Fitting a minibinder to a Streptomyces DUF4440 protein

An arginine on one of the target's helices is the landmark of this site. Its long side chain offers a greasy stem and a positively charged tip, and the starting design uses that side chain as well as the backbone beneath it. The target is a DUF4440 domain-containing protein from Streptomyces, and the binder is a helical miniprotein of 80 residues.

The target sequence: MTHSPTLPPAATPGEAPTVELAEAAWLEAMTAGPDPMRPLLHPECVVVHSPVGRIDGVDAFLEHTARMGRITEIEAFDVTVQRFDGVAIVSCLQEMHIVYIPDATPFVVQAAVTRVWVPDGDGWLLAHMQLARRQPPG

The starting binder: SRQIEVALRALREGDPRIVLIAAGALAALWPQMTAEERAEHERLRREKLSPAERDDADEIGEPARQHPEIVDDLVDYVER

Folding the sequences together gives this model.
Amino acid sequence: MTHSPTLPPAATPGEAPTVELAEAAWLEAMTAGPDPMRPLLHPECVVVHSPVGRIDGVDAFLEHTARMGRITEIEAFDVTVQRFDGVAIVSCLQEMHIVYIPDATPFVVQAAVTRVWVPDGDGWLLAHMQLARRQPPG
Amino acid sequence: SRQIEVALRALREGDPRIVLIAAGALAALWPQMTAEERAEHERLRREKLSPAERDDADEIGEPARQHPEIVDDLVDYVER
């Protein structure tokens, strides 16, 4: 049974009873930084990076986010949720505004993103994320 | 050029954050570098950065390559 596109008010991070609430908590955590991201990540989570094509576990991914710039704004749209036994797969388009240097010109990163969520107690943990950067054709 | 000289010095001498940003700036400036500058850049990258940090530097530099104002910001940051 799929959830309505209208989300109920979120509980605290890490207590998201639906995958739609887990998605909202994840996007907030991305703008807040690696410490708020960690409780949303399954310990065996794998992140596949683009454009460099690197595959990270949790610690490597969080170290990467700490080294990169600050995400000042993020939006997900064209969201699709697929539910299978024991897993939810979210596919979306994502626009992320990054400032690499304080007070510098922001760069906008556009991507198609897959996030795979698994149940954990009464909530959901992110088990896999892959980004495919988008560029307009030619 | 001055930007390339500034960024190479920062890559040699900077603290860890400066080194990462300088490597990013040099990745963006690569088409403008001489063979000697490219060789020095590659030697310093391997010496100063882990494989993951080299990837991060390229992730900074690739989008900046087509945005001179972003390259200016990176170089100005490491010069200070």

That arginine is the target's Arg67. It shares the site with Arg54 and Arg133 on strands, and with the more hydrophobic Pro51, Met68, Tyr100, Ile101 and Phe107. The binder meets them mainly with its fourth helix, flanked by its second and fifth. Every structure and every effect on binding here is computed, and none is measured. Each step makes a few substitutions in the parent sequence, the best design so far, and is judged against it.

The first step puts leucine in place of Ile21 and isoleucine in place of Glu62: a better binder, by prediction. On the binder's second helix, Ile21 rests against the target's Ile101, while leucine only grazes Ile101 and Tyr100. On the fourth helix, Glu62 lies against the target's Pro51, and isoleucine finds no lasting partner. These lighter contacts do not explain the gain, but both substitutions enter the parent sequence.

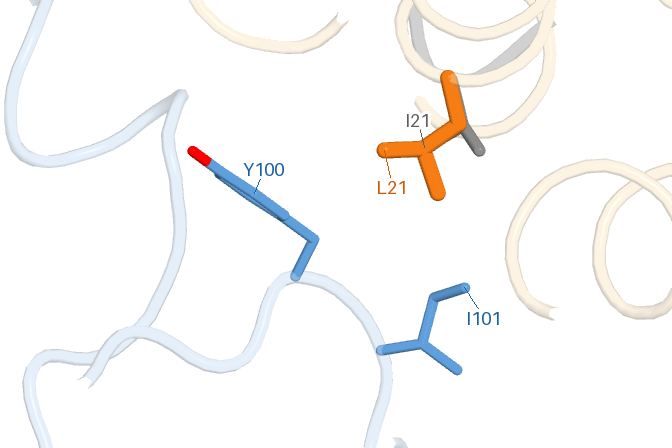
Leucine in place of Ile21 near the target's Tyr100 and Ile101, with the old side chain gray, the new one orange and target residues blue. Dashes in these pictures mark polar contacts in a single prediction; a bond that most other predictions lack is treated as absent in the text.

Leucine in place of Glu53, with tyrosine in place of Glu59, is expected to weaken the complex greatly. Glu53 lies along the target's Arg67, whereas leucine hardly reaches it. Glu59 forms a salt bridge, a pairing of opposite charges, with the target's Arg133 and touches Pro51 and Met68. Tyrosine instead meets the target's Arg54 and hydrogen-bonds to His64. Removing acids from such an arginine-rich surface is a plausible cause, and the pair is dropped.

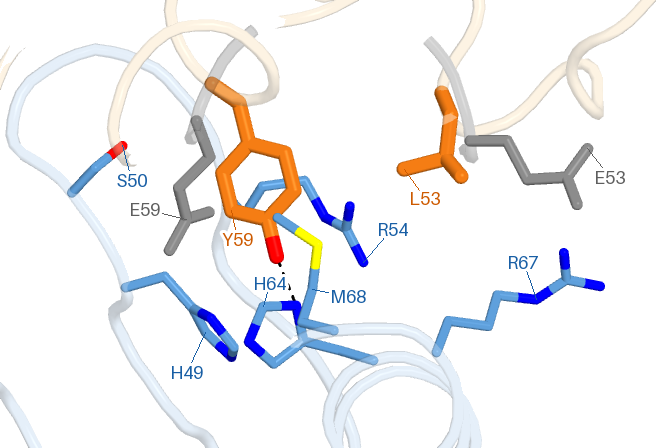
Tyrosine in place of Glu59 and leucine in place of Glu53, with the old binder laid onto the new pose, near the target's Arg54, His64, Arg67 and Met68.

With serine in place of Arg17 and lysine in place of Glu69, the predicted outcome for engagement of the target is about the same. The binder's Arg17 hydrogen-bonds to the backbone of the target's Arg67 and Tyr100, which short serine cannot reach. Position 69 just brushes the target's Thr105 with either charge. The arginine's bonds look valuable but seem dispensable. With nothing gained, the parent sequence stays.

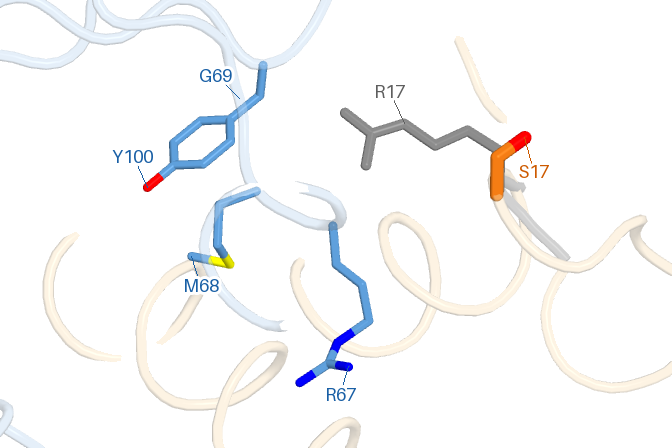
Serine in place of Arg17, with the target's Arg67, Met68, Gly69 and Tyr100.

Next come threonine in place of Asp56 and aspartate in place of Ala64: a far worse binder in the model. The binder's Asp56 forms salt bridges with the target's Arg54 and Arg67, hydrogen-bonds to His64 and touches Met68, while its Ala64 makes no regular contact. The altered binder cannot be placed reliably on the target, so there are no new contacts to read. Losing so well connected an acid is the natural suspect, though the new charge at 64 could also matter. Neither is kept.

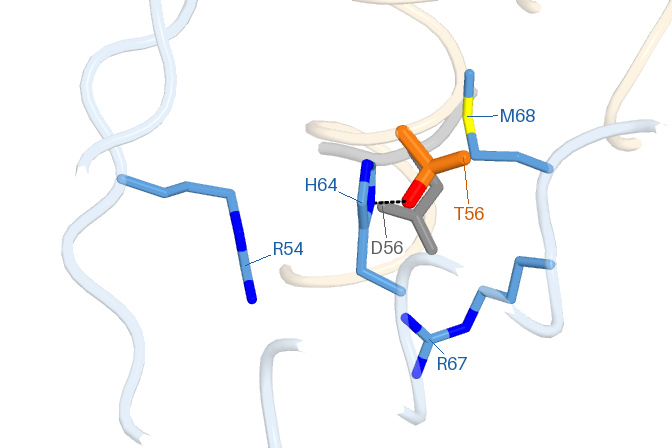
Threonine in place of Asp56, with the target's Arg54, His64, Arg67 and Met68.

Glutamine in place of Asp55, phenylalanine in place of Ile60 and isoleucine in place of the binder's His67 are together expected to loosen the complex considerably. Glutamine stays against the target's Arg54 but lacks the charge for aspartate's salt bridge. Phenylalanine keeps isoleucine's contacts with the target's Met68 and Tyr100, reaches Phe107 and gains a backbone hydrogen bond to Arg133. Position 67 lets go of Phe107, and the binder's Arg17 loses its bonds to the target backbone. The larger ring's additions evidently do not rescue this combination, which is discarded.

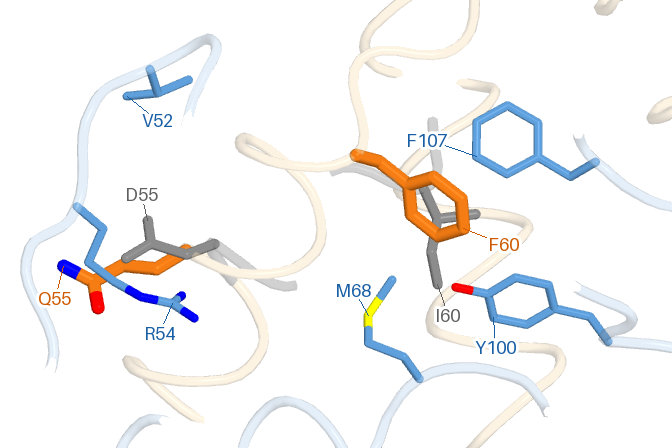
Phenylalanine in place of Ile60 and glutamine in place of Asp55, with the target's Val52, Arg54, Met68, Tyr100 and Phe107.

For histidine in place of Asp55, serine in place of Ile70 and histidine in place of Asp73, the computed outcome is a large loss. His55 touches the target's Val52 and Arg54, but again the salt bridge is gone. On the binder's fifth helix, serine keeps only Phe107 of the surface that Ile70 covers, and His73 gives up aspartate's hydrogen bonds to the target's Thr105. Both ends of the interface lose polar bonds, so the blame cannot be assigned. The parent sequence stands.

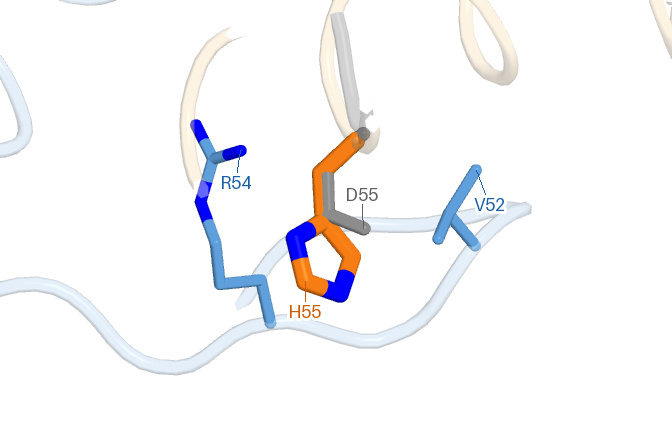
Histidine in place of Asp55, beside the target's Val52 and Arg54.

Glutamine in place of Arg17 and arginine in place of Glu53: a much poorer predicted binder. Glutamine loses the hydrogen bonds to the target backbone and only skims Arg67. The new Arg53 still lies against the target's Arg67, but now brings positive charge close to positive charge. Since serine at 17 is tolerated, that repulsion is the likelier cause. Both are left behind.

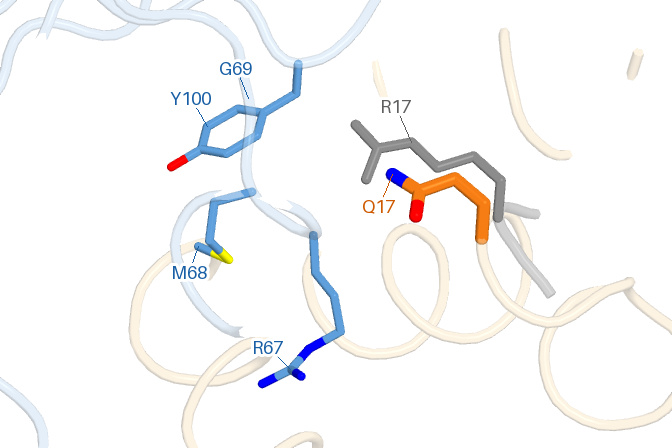
Glutamine in place of Arg17, with the target's Arg67, Met68, Gly69 and Tyr100.

Threonine in place of Val19, tyrosine in place of His41 and aspartate in place of Pro63 are expected to strengthen the complex greatly. Positions 19 and 41 have no consistent contact with the target before or after. Pro63, in the binder's fourth helix, simply leans on the target's Phe107. Aspartate keeps that contact, nestles against Tyr100 and hydrogen-bonds to it, and forms a salt bridge with Arg133. The binder's Ile62 also settles onto Pro51.

Aspartate suits this spot because its carboxylate can accept a hydrogen bond and answer an arginine's charge at once. It also restores the backbone amide hydrogen that proline lacks, which may help the helix. Asp63 is the probable source of the gain, although it is not tested alone. All three substitutions join the parent sequence.

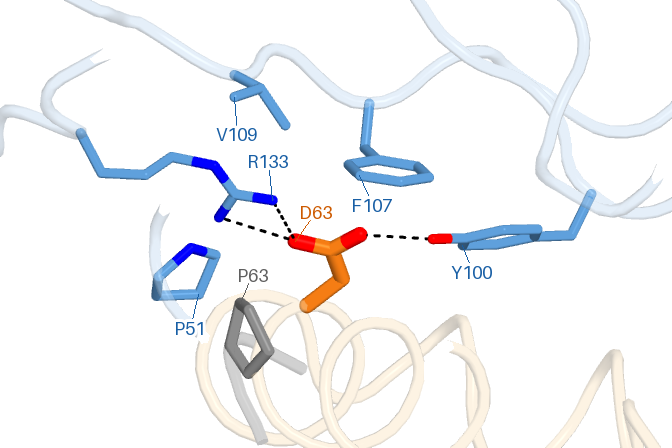
Aspartate in place of Pro63, among the target's Pro51, Tyr100, Phe107, Val109 and Arg133.

The modelled outcome of serine in place of Asp56, methionine in place of Ile60 and glutamate in place of Asp63 is a steep loss of engagement. Serine trades aspartate's whole network for a hydrogen bond to the target's Arg67. Methionine touches Met68 and Tyr100 as isoleucine does. Glutamate preserves the salt bridge with the target's Arg133 and the contact with Phe107, but loses Tyr100. This hints that length matters at 63 as well as charge, though the change at 56 could account for much of the drop. None is carried forward.

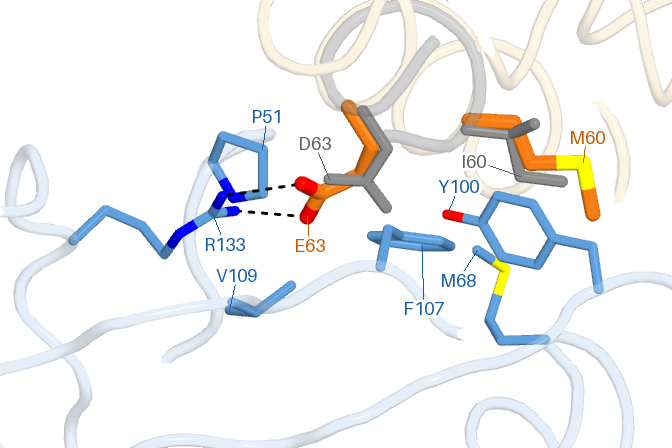
Glutamate in place of Asp63 and methionine in place of Ile60, with the target's Met68, Tyr100, Phe107 and Arg133.

Valine in place of Asp56 and histidine in place of Tyr77: a worse binder, as computed. Valine fits against the target's His64, Arg67 and Met68, but can form neither salt bridges nor side-chain hydrogen bonds. On the fifth helix, histidine keeps tyrosine's contact with the target's Ile101 and loses Pro102. Filling the space at 56 appears to be no substitute for supplying its charge, and the pair is set aside.

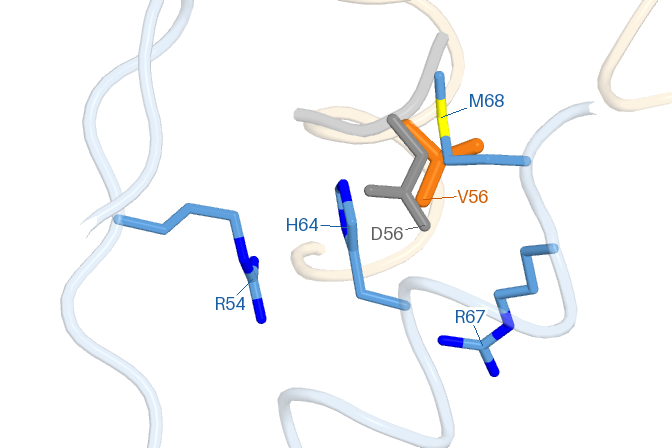
Valine in place of Asp56, among the target's Arg54, His64, Arg67 and Met68.

Leucine in place of Arg45 and tyrosine in place of Ile62 are expected to leave the complex essentially unchanged. Position 45, on the binder's third helix, does not engage the target in either form. Tyrosine retains isoleucine's contact with the target's Pro51 and extends to Arg133. The added surface brings no apparent benefit, so the parent sequence remains.

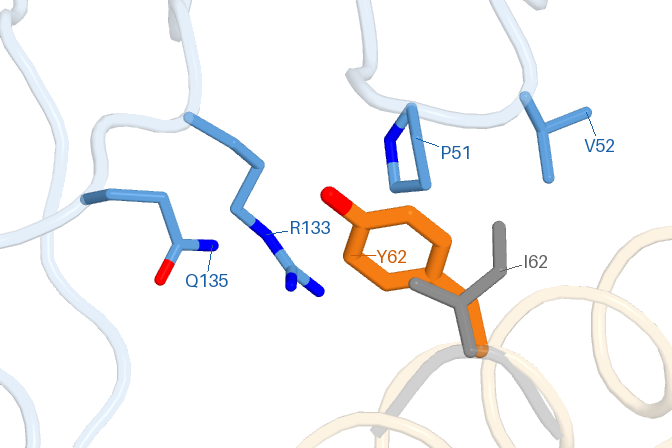
Tyrosine in place of Ile62, with the target's Pro51, Val52, Arg133 and Gln135.

With lysine in place of Arg17, threonine in place of Ile18 and glutamate in place of Ile62, predicted engagement hardly moves. Lysine keeps arginine's charge but not its bonds to the target backbone, and position 18 stays clear of the target. Glutamate, the original residue at 62, rests on the target's Pro51 as isoleucine does. This again suggests that Arg17 is optional, and that the first step may owe more to Leu21 than to Ile62. Nothing is adopted.

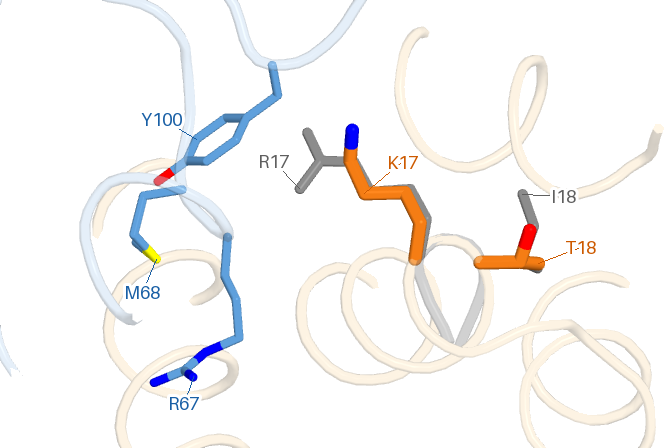
Lysine in place of Arg17 and threonine in place of Ile18, near the target's Arg67, Met68 and Tyr100.

Threonine in place of Leu21, serine in place of Glu53 and asparagine in place of Asp56: a weaker predicted binder. Leu21 by now sits against the target's Tyr100, and threonine touches Ile101 instead. Serine falls short of the target's Arg67. Asparagine, nearly aspartate's shape but neutral, hydrogen-bonds to the target's Arg54 and His64 and still touches Met68, yet the salt bridges vanish. The result fits a need for negative charge here, without isolating it, and the parent sequence is retained.

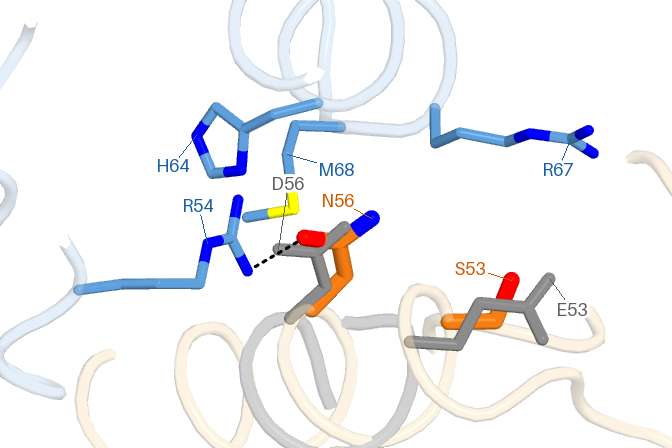
Asparagine in place of Asp56 and serine in place of Glu53, with the target's Arg54, His64, Arg67 and Met68.

Tyrosine in place of Ala52, valine in place of Asp63 and threonine in place of Gln66 are expected to weaken the complex sharply. Where alanine only grazes the target, tyrosine lies against its Arg54 and Ala60 and makes a backbone hydrogen bond to Arg54. Position 66 stays marginal, near the target's Gln135. Valine keeps Phe107 but loses aspartate's links to Tyr100 and Arg133, which probably outweighs anything gained at 52. The set is rejected.

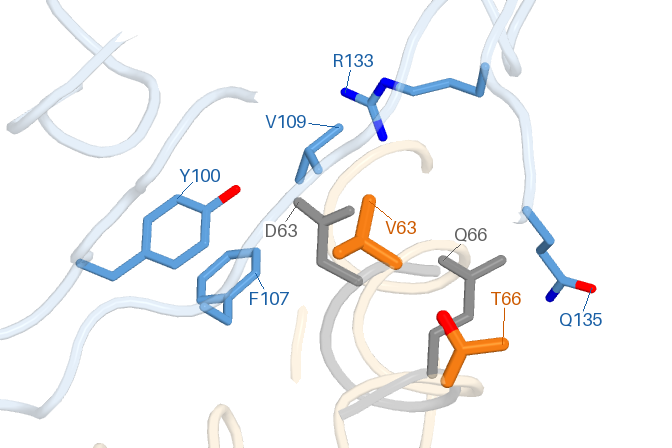
Valine in place of Asp63 and threonine in place of Gln66, with the target's Tyr100, Phe107, Arg133 and Gln135.

The computed outcome of valine in place of Ile62 and aspartate in place of Tyr77 is no real change. Valine still meets the target's Pro51. Aspartate keeps Ile101 and loses Pro102, while the binder's Ile70 and Asp73 pick up nearby contacts. Tolerance of this change at 77 points to Val56, more than His77, as the cause of that earlier loss. The parent sequence is unchanged.

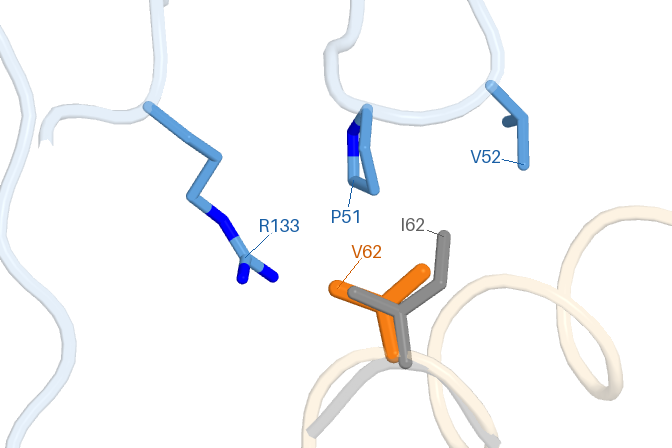
Valine in place of Ile62, beside the target's Pro51, Val52 and Arg133.

Aspartate in place of Ala52, valine in place of Ile60 and isoleucine in place of Asp63: a worse binder in the prediction. Asp52 makes a backbone hydrogen bond to the target's Arg54, but sits near the like-charged Glu63 of the target. Valine preserves the contacts with Met68 and Tyr100. Isoleucine at the binder's position 63 touches Tyr100 and Phe107, without the hydrogen bond or the salt bridge to Arg133. Hydrophobic contact alone seems not to replace those bonds, though the repulsion may contribute. These substitutions are not kept.

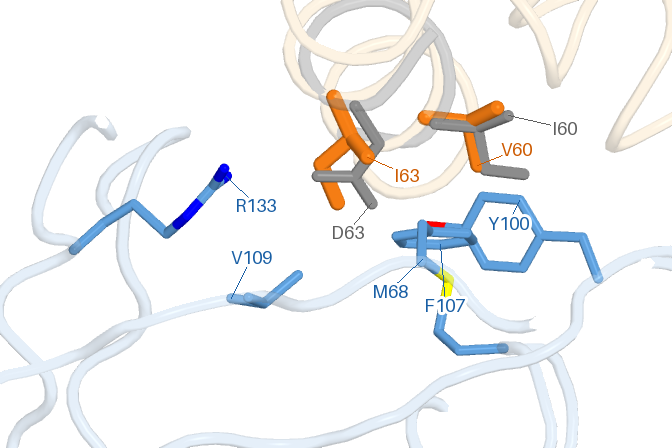
Isoleucine in place of Asp63 and valine in place of Ile60, with the target's Met68, Tyr100, Phe107 and Arg133.

The best design overall is therefore the one from the eighth step, carrying Thr19, Leu21, Tyr41, Ile62 and Asp63. It is predicted to bind far better than the start, and its interface is modelled with confidence.

The final binder: SRQIEVALRALREGDPRITLLAAGALAALWPQMTAEERAEYERLRREKLSPAERDDADEIGIDARQHPEIVDDLVDYVER

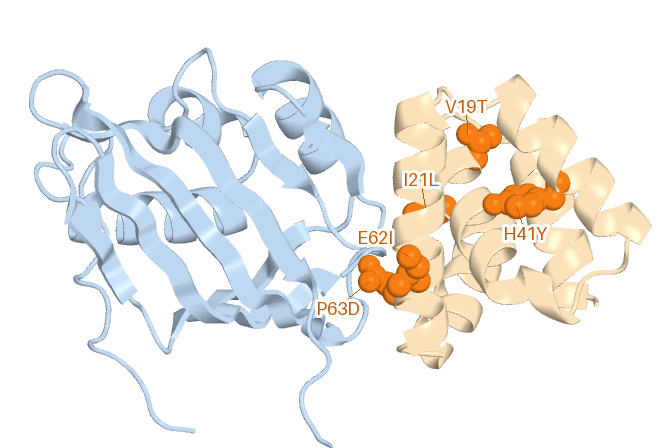
The whole final complex, with the target pale blue, the binder pale orange and the side chains that differ from the start as orange spheres.

Against this target, the predictions favor a row of acids along the binder's fourth helix. The strongest cases are Asp56, set among the target's Arg54, His64 and Arg67, and Asp63, linking Tyr100 to Arg133. Glu53, Asp55 and Glu59 complete the row, facing Arg67, Arg54 and Arg133 respectively. Every design that replaces one of these acids fares worse, though always alongside other substitutions.

Around the acids, the favored design keeps medium-sized hydrophobic side chains, with Ile60 on the target's Met68 and Tyr100, Leu21 on Tyr100 and Ile70 on Phe107, which the binder's His67 also touches. Binder positions 17, 62 and 77 appear to accept quite different residues. The predictions argue against neutralizing the acids, trading their bonds for hydrophobic bulk, lengthening Asp63, or placing like charges together, especially a positive side chain beside the target's Arg67.